Q: Which surface of the target, a NIPSNAP family protein from Nocardia, does this nanobody cover? Both chains are numbered sequentially, without antibody numbering.

Target: MITCVVEYVIDARKIDAFERFASRWMELVERHGGTHHGYFLPAEGASDKALALFSFSSLAAYEEYRTHFGTDPDFVDADRIRDESGCVLRYERTFMRPLLPGGSR

Starting nanobody: QVQLQESGGGLVQAGGSLRLTCALSERNLNGYKLGWFRQPPGKEREFVASLYPGTGDTHYTDSVKGRFTISRDNAENTLYLQMNSLKTEDTAVYYCAARLIDPEGSRGMFDYWGQGTQVTVSS

Modelled complex:
């Protein structure tokens, strides 16, 4: 299992657009064989940082998920919200090995 | 790496039409958002139109709605901008652009740009 960790810098004035994008994207990840662990939004401290975590069984499963982005209307709609609002100023994406509570070994 | 090359610019009288063409080096355009931008003399580059080629979804800036049409050729790696009812304020260098659709993050910016083609609309 591999976890994608995305660190965002967002335009805090556009948090509502970011939330709309994020809500749709969580459903899309789950639809396409991933497990979304959630988006984490500003509460205290920095007003412009967000984090998202989601997992796939492998990098190959992640690459298959990516094949739907330009042709699935629901992905296009979510991309449009994010892109046209300008709510994401920059991001970094890192793949990590998860160590999660409660798993079978 | 996507390469883009515009053509079709020129001089036209107000009320006239032009069709801009953008040749793209990428065979599979469905993973990209495509667009046309323009830079009027002495001004910043501004958005004109965008297209998601995989779904056909389009968007236009208000000042060109009903006059400009973005499209692509299904058989070729070519993006078009049909410009009708041209006005002197449409005078600009026009650029085609492409952005890879990245589902985890987007900066709302296009990453690949053509060199531009001049459109001049005279009164």
């Amino acid at each position: 299992m591999i976890t994608c960790v995305v660190e965002y810098v967002i335009d805090a004035r556009k948090i509502d657009a970011f939330e709309r994008f994020a809500s749709r994207w969580m459903e899309l990840v789950e639809r396409h064989g991933g497990t979304h662990h959630g988006y984490f939004l500003p509460a205290e401290g920095a007003s412009d940082k967000a984090l998202a975590l989601f997992s796939f069984s492998s990098l190959a499963a992640y690459e298959e998920y990516r094949t739907h982005f330009g042709t699935d209307p629901d992905f296009v709609d979510a991309d449009r919200i994010r892109d046209e609002s300008g709510c994401v100023l920059r991001y970094e994406r890192t793949f990590m090995r998860p160590l999660l509570p409660g798993g079978s070994r | 790496q996507v390469q883009l090359q515009e053509s079709g610019g020129g001089l036209v009288q107000a009320g006239g039409s032009l069709r801009l063409t953008c040749a793209l080096s990428e065979r599979n355009l469905n993973g990209y958002k495509l667009g046309w931008f323009r830079q009027p003399p002495g001004k910043e580059r501004e958005f004109v139109a965008s297209l998601y080629p995989g779904t056909g979804d389009t968007h236009y800036t208000d000042s060109v709605k009903g006059r400009f049409t973005i499209s692509r050729d299904n058989a070729e790696n070519t993006l078009y901008l049909q410009m009708n009812s041209l006005k002197t304020e449409d005078t600009a260098v026009y650029y085609c652009a492409a952005r890879l659709i990245d589902p985890e993050g987007s900066r709302g910016m296009f990453d690949y740009w053509g060199q531009g083609t001049q459109v001049t609309v005279s009164s």

A: It covers a helical stretch from about target Phe69 to Glu84 and the neighbouring strand around Tyr91, mainly using CDR2 and CDR3. All structures and binding effects here are computed and, however believable, remain unmeasured.

Q: The first candidate changes the binder's CDR2. Is binding gained or reduced with p.Tyr52Leu?

A: Greatly reduced, by prediction. Tyr52 rests against target Val76 and Asp79 and hydrogen-bonds to Asp79. Leucine has neither the ring nor the hydroxyl, and the candidate cannot be placed reliably on the target.

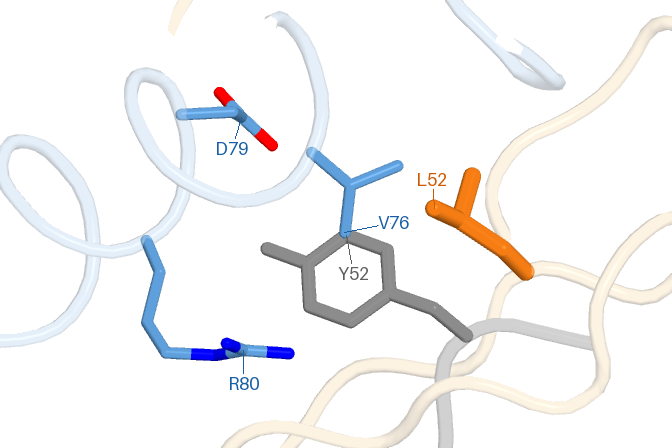
Binder p.Tyr52Leu near target Val76, Asp79 and Arg80, with the old side chain gray, the new one orange and target residues blue. Only one of the repeated predictions is pictured each time, with dashes for its possible hydrogen bonds; the description keeps to bonds found in a majority of the models.

Q: Does p.Arg99Lys, in CDR3, reduce affinity?

A: No, it raises predicted affinity. Arg99 forms salt bridges with target Asp79 and Asp83 but lies near the positive Arg82. Lysine keeps only the Asp83 bridge and avoids Arg82 in this model, so reduced repulsion may contribute. This candidate becomes the parent sequence, the one that further mutations build on.

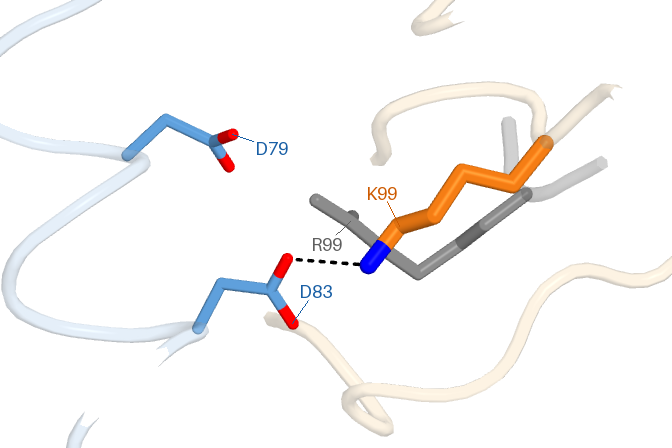
Binder p.Arg99Lys with target Asp79 and Asp83.

Q: Would p.Arg107Ser be worth keeping?

A: No, predicted binding declines. In the parent sequence, Arg107 of CDR3 only grazes target Tyr91, and serine finds no lasting partner. The cost may be indirect, since binder Ile101 loses target Asp79 and binder Glu104 loses its salt bridge to target Arg66.

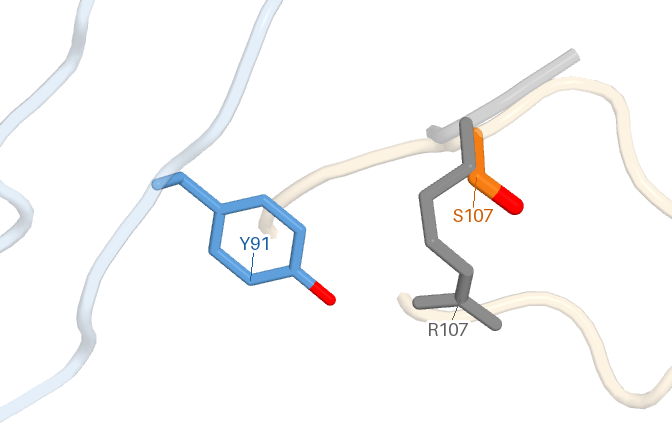
Binder p.Arg107Ser beside target Tyr91.

Q: Do p.Thr55Ile and p.Gly105Ser together make the binder stick better?

A: No, they make predicted binding worse. In CDR2, Ile55 keeps threonine's contacts with target Thr71 and Val76 and adds Pro73. In CDR3, Ser105 stays at the fringe, as glycine does, while binder Asp102 loses its hydrogen bond to target Tyr91. This candidate alone cannot separate the two mutations.

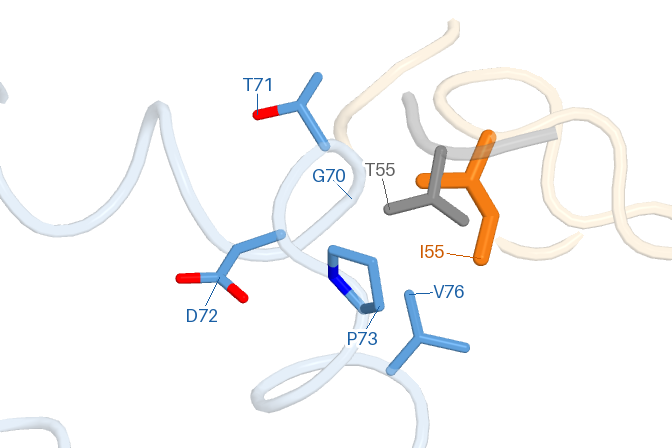
Binder p.Thr55Ile with target Thr71, Pro73 and Val76.

Q: Does p.Gly105Ser by itself gain or lose affinity?

A: Neither; predicted affinity is about the same. Residue 105 gains a backbone hydrogen bond with target Arg82, but binder Asp102 lets go of target Tyr91, perhaps an even trade. That points to Ile55 as the likelier cause of the previous loss. The parent sequence stays unchanged.

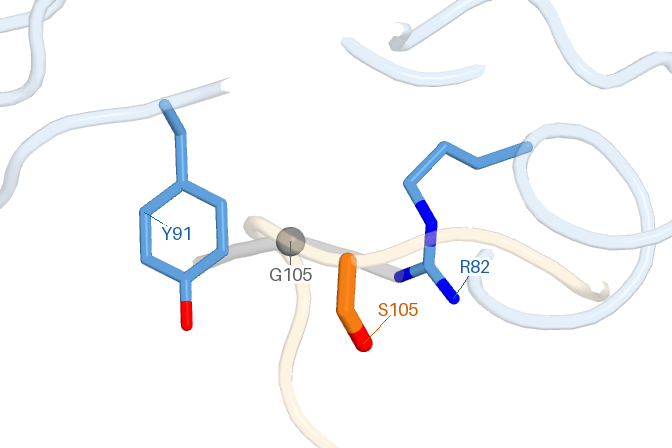
Binder p.Gly105Ser with target Arg82 and Tyr91.

Q: Is the candidate with p.Ile101Phe and p.Gly105Ser worse than the parent sequence?

A: Yes, it is predicted to be far worse. Ile101 of CDR3 nestles against target Phe69, Phe75 and Asp79, and with the mutations no dependable complex emerges. Since Ser105 alone is tolerated, the aromatic ring is the suspect, possibly too bulky for that space.

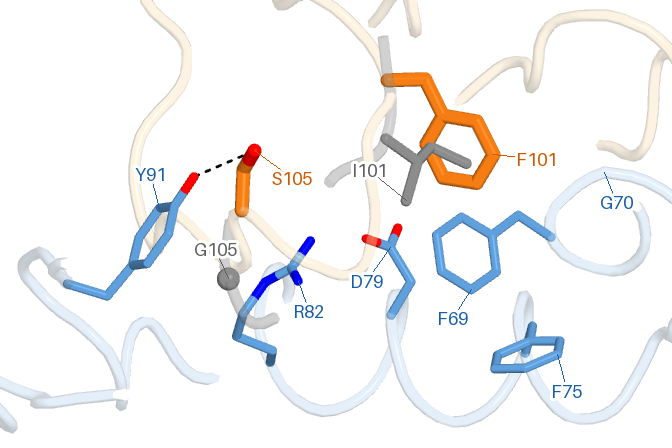
Binder p.Ile101Phe and p.Gly105Ser with target Phe69, Phe75, Asp79, Arg82 and Tyr91.

Q: Is binding gained or reduced with p.Gly54Ser plus p.Arg107Ser?

A: Sharply reduced, in the prediction. Gly54 of CDR2 skims target Gly70 and Thr71, whereas serine hydrogen-bonds to the Gly70 backbone and meets Thr71. Ser107 makes only glancing contacts, and binder Asn30 and Ile101 lose target Thr71 and Asp79, respectively. The drop exceeds that for Ser107 alone, suggesting Ser54 adds to it.

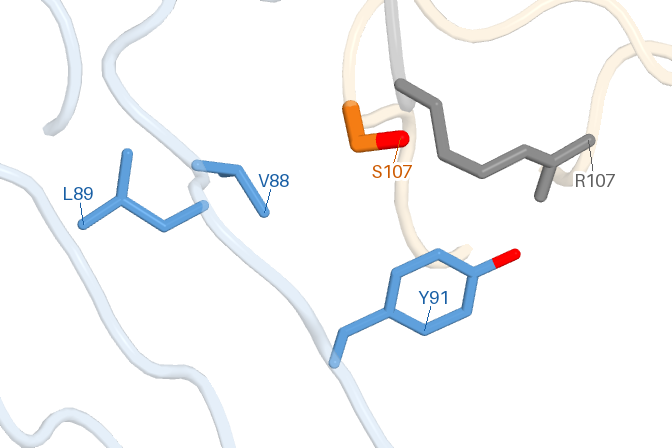
Binder p.Arg107Ser near target Val88, Leu89 and Tyr91.

Q: Does p.Gly108Tyr reduce affinity?

A: Yes, it lowers predicted affinity. Both residues merely brush target Asp83, so the ring adds little, and binder Glu104 loses its bridge to target Arg66. CDR3 may need glycine's flexibility here.

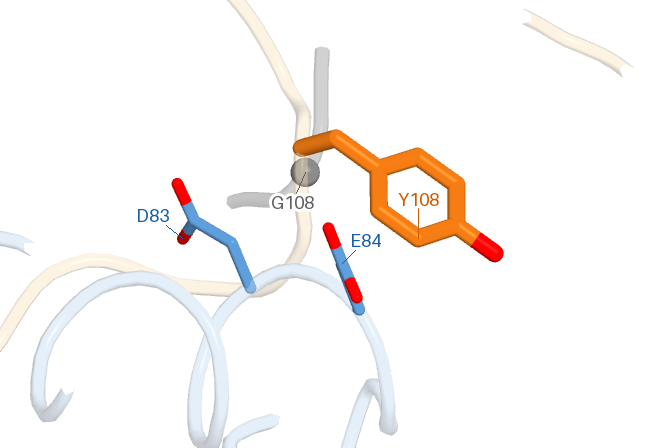
Binder p.Gly108Tyr beside target Asp83 and Glu84.

Q: Would p.Gly54Ser be worth keeping on its own?

A: No, computed binding declines. Serine again hydrogen-bonds to the backbone of target Gly70, but binder Thr55 trades target Thr71 for Pro73, and binder Ile101 leaves target Phe75. A side chain here may nudge CDR2 out of position, costing more than the bond supplies.

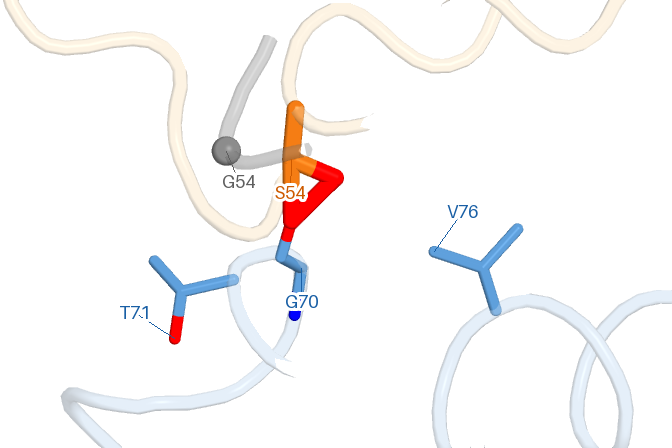
Binder p.Gly54Ser with target Gly70, Thr71 and Val76.

Q: Does p.Pro103Leu make the binder stick better?

A: No, it is predicted to bind worse. Pro103 of CDR3 lies against target Trp25, Tyr65, Arg66 and Phe69, with a backbone hydrogen bond to Arg82. Leucine instead meets Val6, Tyr91 and Arg93, and the binder shifts on the target. Proline's compact, rigid ring probably both fits the aromatic pocket and shapes the loop.

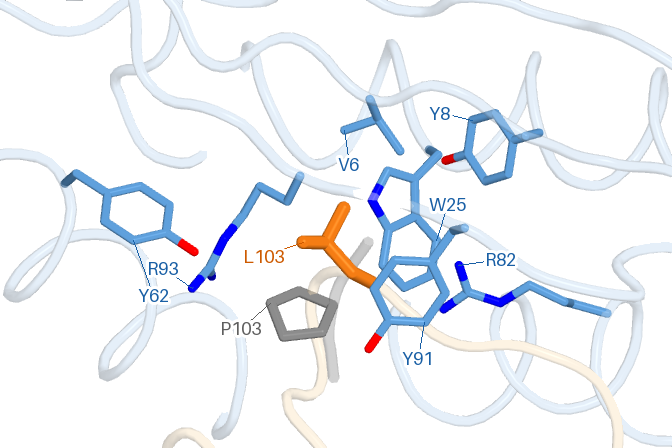
Binder p.Pro103Leu with target Val6, Trp25, Arg82, Tyr91 and Arg93.

Q: Does the p.Tyr52Phe candidate gain or lose affinity?

A: It loses a great deal of predicted affinity. Phenylalanine still touches target Val76 but gives up the Asp79 hydrogen bond and the contact with Arg80. Only the hydroxyl is removed, and leucine lacks it too, so that group appears central to anchoring CDR2.

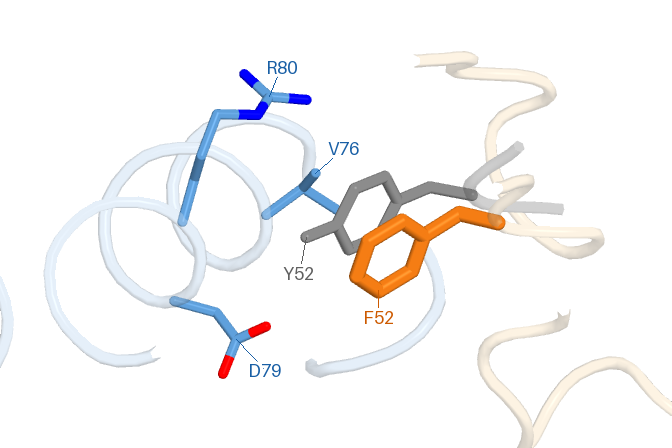
Binder p.Tyr52Phe with target Val76, Asp79 and Arg80.

Q: Is the candidate combining p.Gly105Ser and p.Arg107Ser worse than the parent sequence?

A: No, it is predicted to be better. Both positions previously make only faint contact. Now Ser105 has a backbone hydrogen bond with target Arg82 and leans on Tyr91, while Ser107 hydrogen-bonds to the backbones of Arg82, Cys87 and Val88 and lies against Asp83 and Gly86. Neither mutation helps alone, so Ser105 may set the loop where a small polar residue at 107 can reach the target backbone. Both enter the parent sequence.

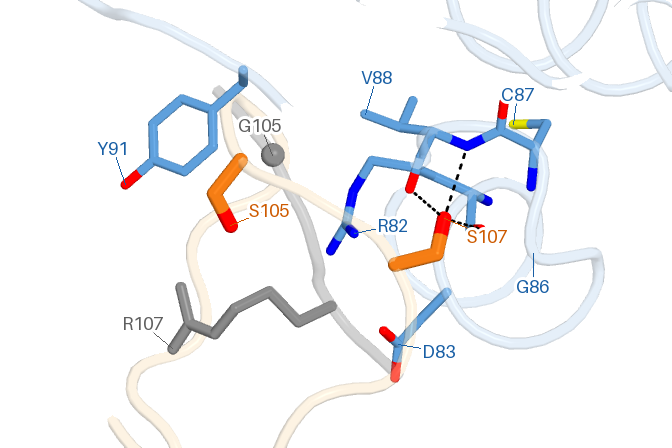
Binder p.Arg107Ser and p.Gly105Ser with target Arg82, Asp83, Gly86, Cys87, Val88 and Tyr91.

Q: Is binding gained or reduced with p.Asn30Asp and p.Glu104Asp?

A: Neither; predicted binding is essentially unchanged. Residue 30, in CDR1, touches target Thr71 either way. Glu104 reaches target Tyr8, Phe54, Tyr62 and Tyr65 and forms salt bridges with Arg66 and Arg93. Of these, the shorter aspartate keeps only Arg93, while adding Val6, which suggests the longer reach is dispensable. The pair is not carried forward.

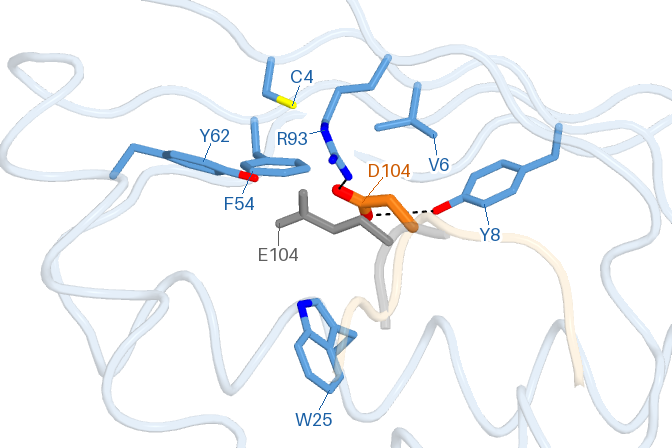
Binder p.Glu104Asp with target Val6, Tyr8, Phe54, Tyr62 and Arg93.

Q: Does p.Ile101Phe with p.Glu104Asp reduce affinity?

A: Yes, severely, according to the prediction. Ile101's contacts with target Phe69 and Asp79 and Glu104's polar network give way to a complex too uncertain to interpret. Asp104 is tolerated in the previous candidate, whereas both candidates with Phe101 fare badly, again implicating the ring.

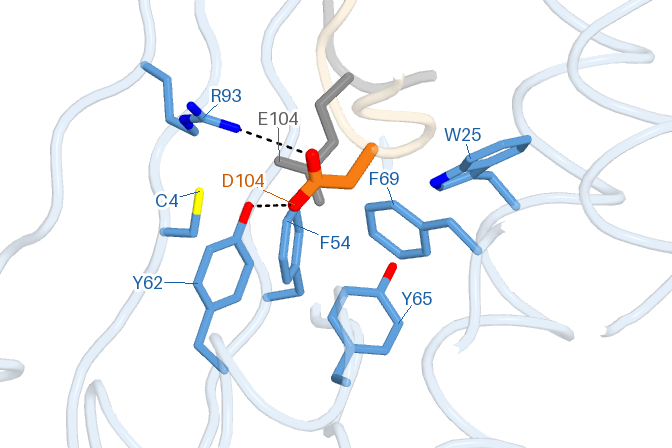
Binder p.Glu104Asp with target Phe54, Tyr62, Tyr65 and Arg93.

Q: Would p.Glu104Asp with p.Met109Val be worth keeping?

A: Yes, predicted binding improves, and both join the parent sequence. Asp104 again trades glutamate's wider network for target Val6 while keeping the Arg93 bridge. Neither methionine nor valine at 109 makes sustained contact with the target. The contacts do not explain the gain, and neither mutation appears alone, so the credit stays with the pair.

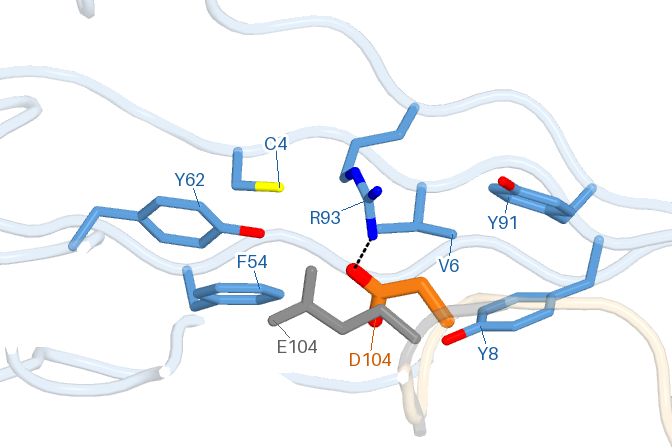
Binder p.Glu104Asp with target Val6, Tyr8, Tyr62 and Arg93.

Q: Does p.Ser106Pro make the binder stick better?

A: Yes, it improves predicted binding. Ser106 hydrogen-bonds with target Arg82 and the Leu89 backbone. Proline gives up those bonds to lie against Leu89 and Tyr91, and binder Asp104 gains a hydrogen bond to target Tyr8. The ring plausibly suits this hydrophobic patch and stiffens CDR3. The parent sequence takes on Pro106.

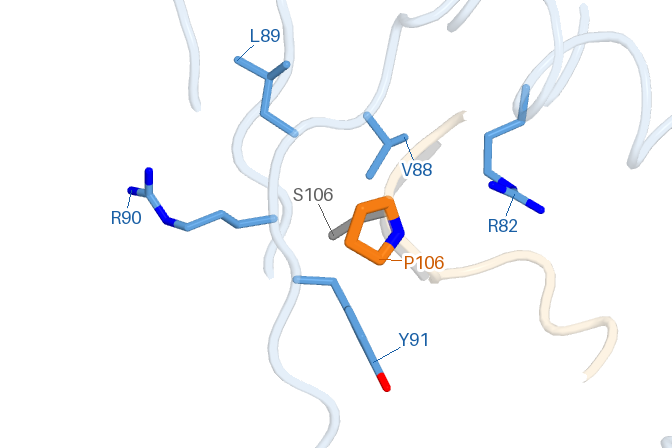
Binder p.Ser106Pro with target Arg82, Leu89 and Tyr91.

Q: Does the p.Asp57Ser candidate gain or lose affinity?

A: It loses predicted affinity heavily. Asp57 of CDR2 touches target Val76 and forms a salt bridge with Arg80, despite lying near the negative Asp77. Serine only grazes Val76, and binder Lys33 and His59 both lose target Glu84. The attraction to Arg80 apparently outweighs the repulsion.

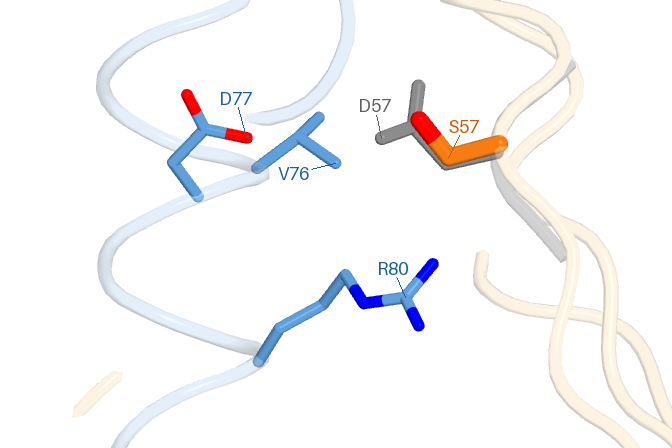
Binder p.Asp57Ser with target Val76, Asp77 and Arg80.

Q: Is the candidate with p.Ser105Gln and p.Ser107Phe worse than the parent sequence?

A: Yes, far worse by prediction. The serines hold CDR3 against target Arg82 and the Gly86 to Val88 loop, and their replacement leaves no trustworthy binding arrangement. Larger side chains probably cannot approach so closely, and phenylalanine lacks the hydroxyl, but the blame cannot be divided.

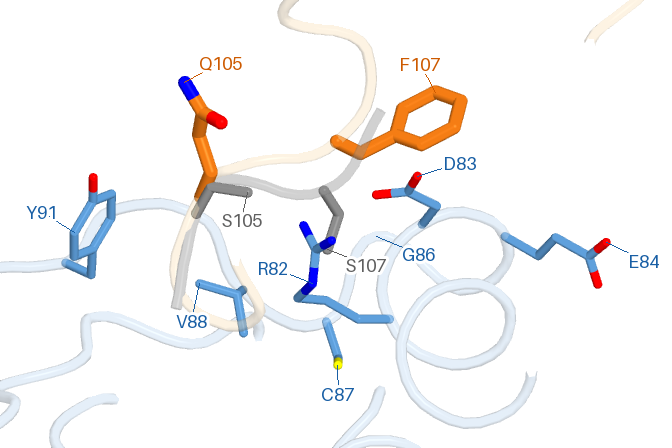
Binder p.Ser107Phe and p.Ser105Gln with target Arg82, Asp83, Gly86, Cys87 and Val88.

Q: Which design is best overall?

A: The one carrying p.Arg99Lys, p.Glu104Asp, p.Gly105Ser, p.Ser106Pro, p.Arg107Ser and p.Met109Val, all in CDR3. It is predicted to bind far better than the starting nanobody, and its interface is modelled with confidence.

Final sequence: QVQLQESGGGLVQAGGSLRLTCALSERNLNGYKLGWFRQPPGKEREFVASLYPGTGDTHYTDSVKGRFTISRDNAENTLYLQMNSLKTEDTAVYYCAAKLIDPDSPSGVFDYWGQGTQVTVSS

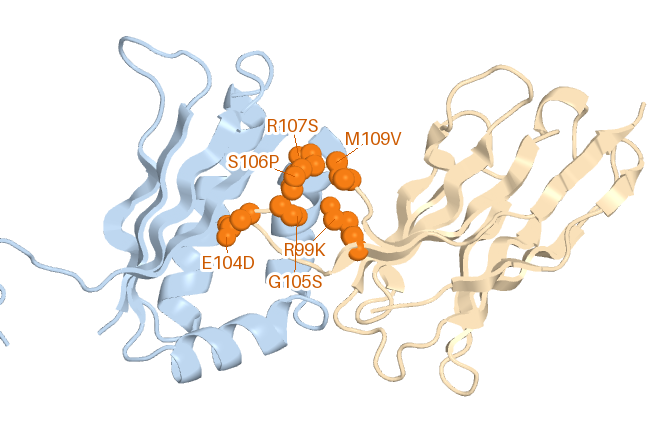
The whole final complex, with the target pale blue, the binder pale orange and side chains that differ from the start as orange spheres.

Q: What does this target want from a binder?

A: Along the target helix, the predictions favor polar partners: binder Tyr52 with its hydroxyl for Asp79, acidic Asp57 for Arg80, and Lys99 for Asp83. At target Phe69 and Trp25, they favor compact hydrophobic side chains, binder Ile101 and Pro103. Binder Asp102 and Asp104 supply negative charge for target Arg93, and Pro106 covers target Leu89 and Tyr91. Small serines at binder 105 and 107 are favored as a pair, with 107 bonding to the target backbone.

The predictions disfavor losing the Tyr52 hydroxyl or the Asp57 charge, adding serine at Gly54 or tyrosine at Gly108, and replacing Pro103 with leucine. Judging from combined mutations, isoleucine at 55, phenylalanine at 101 and bulk at 105 and 107 together are also best avoided.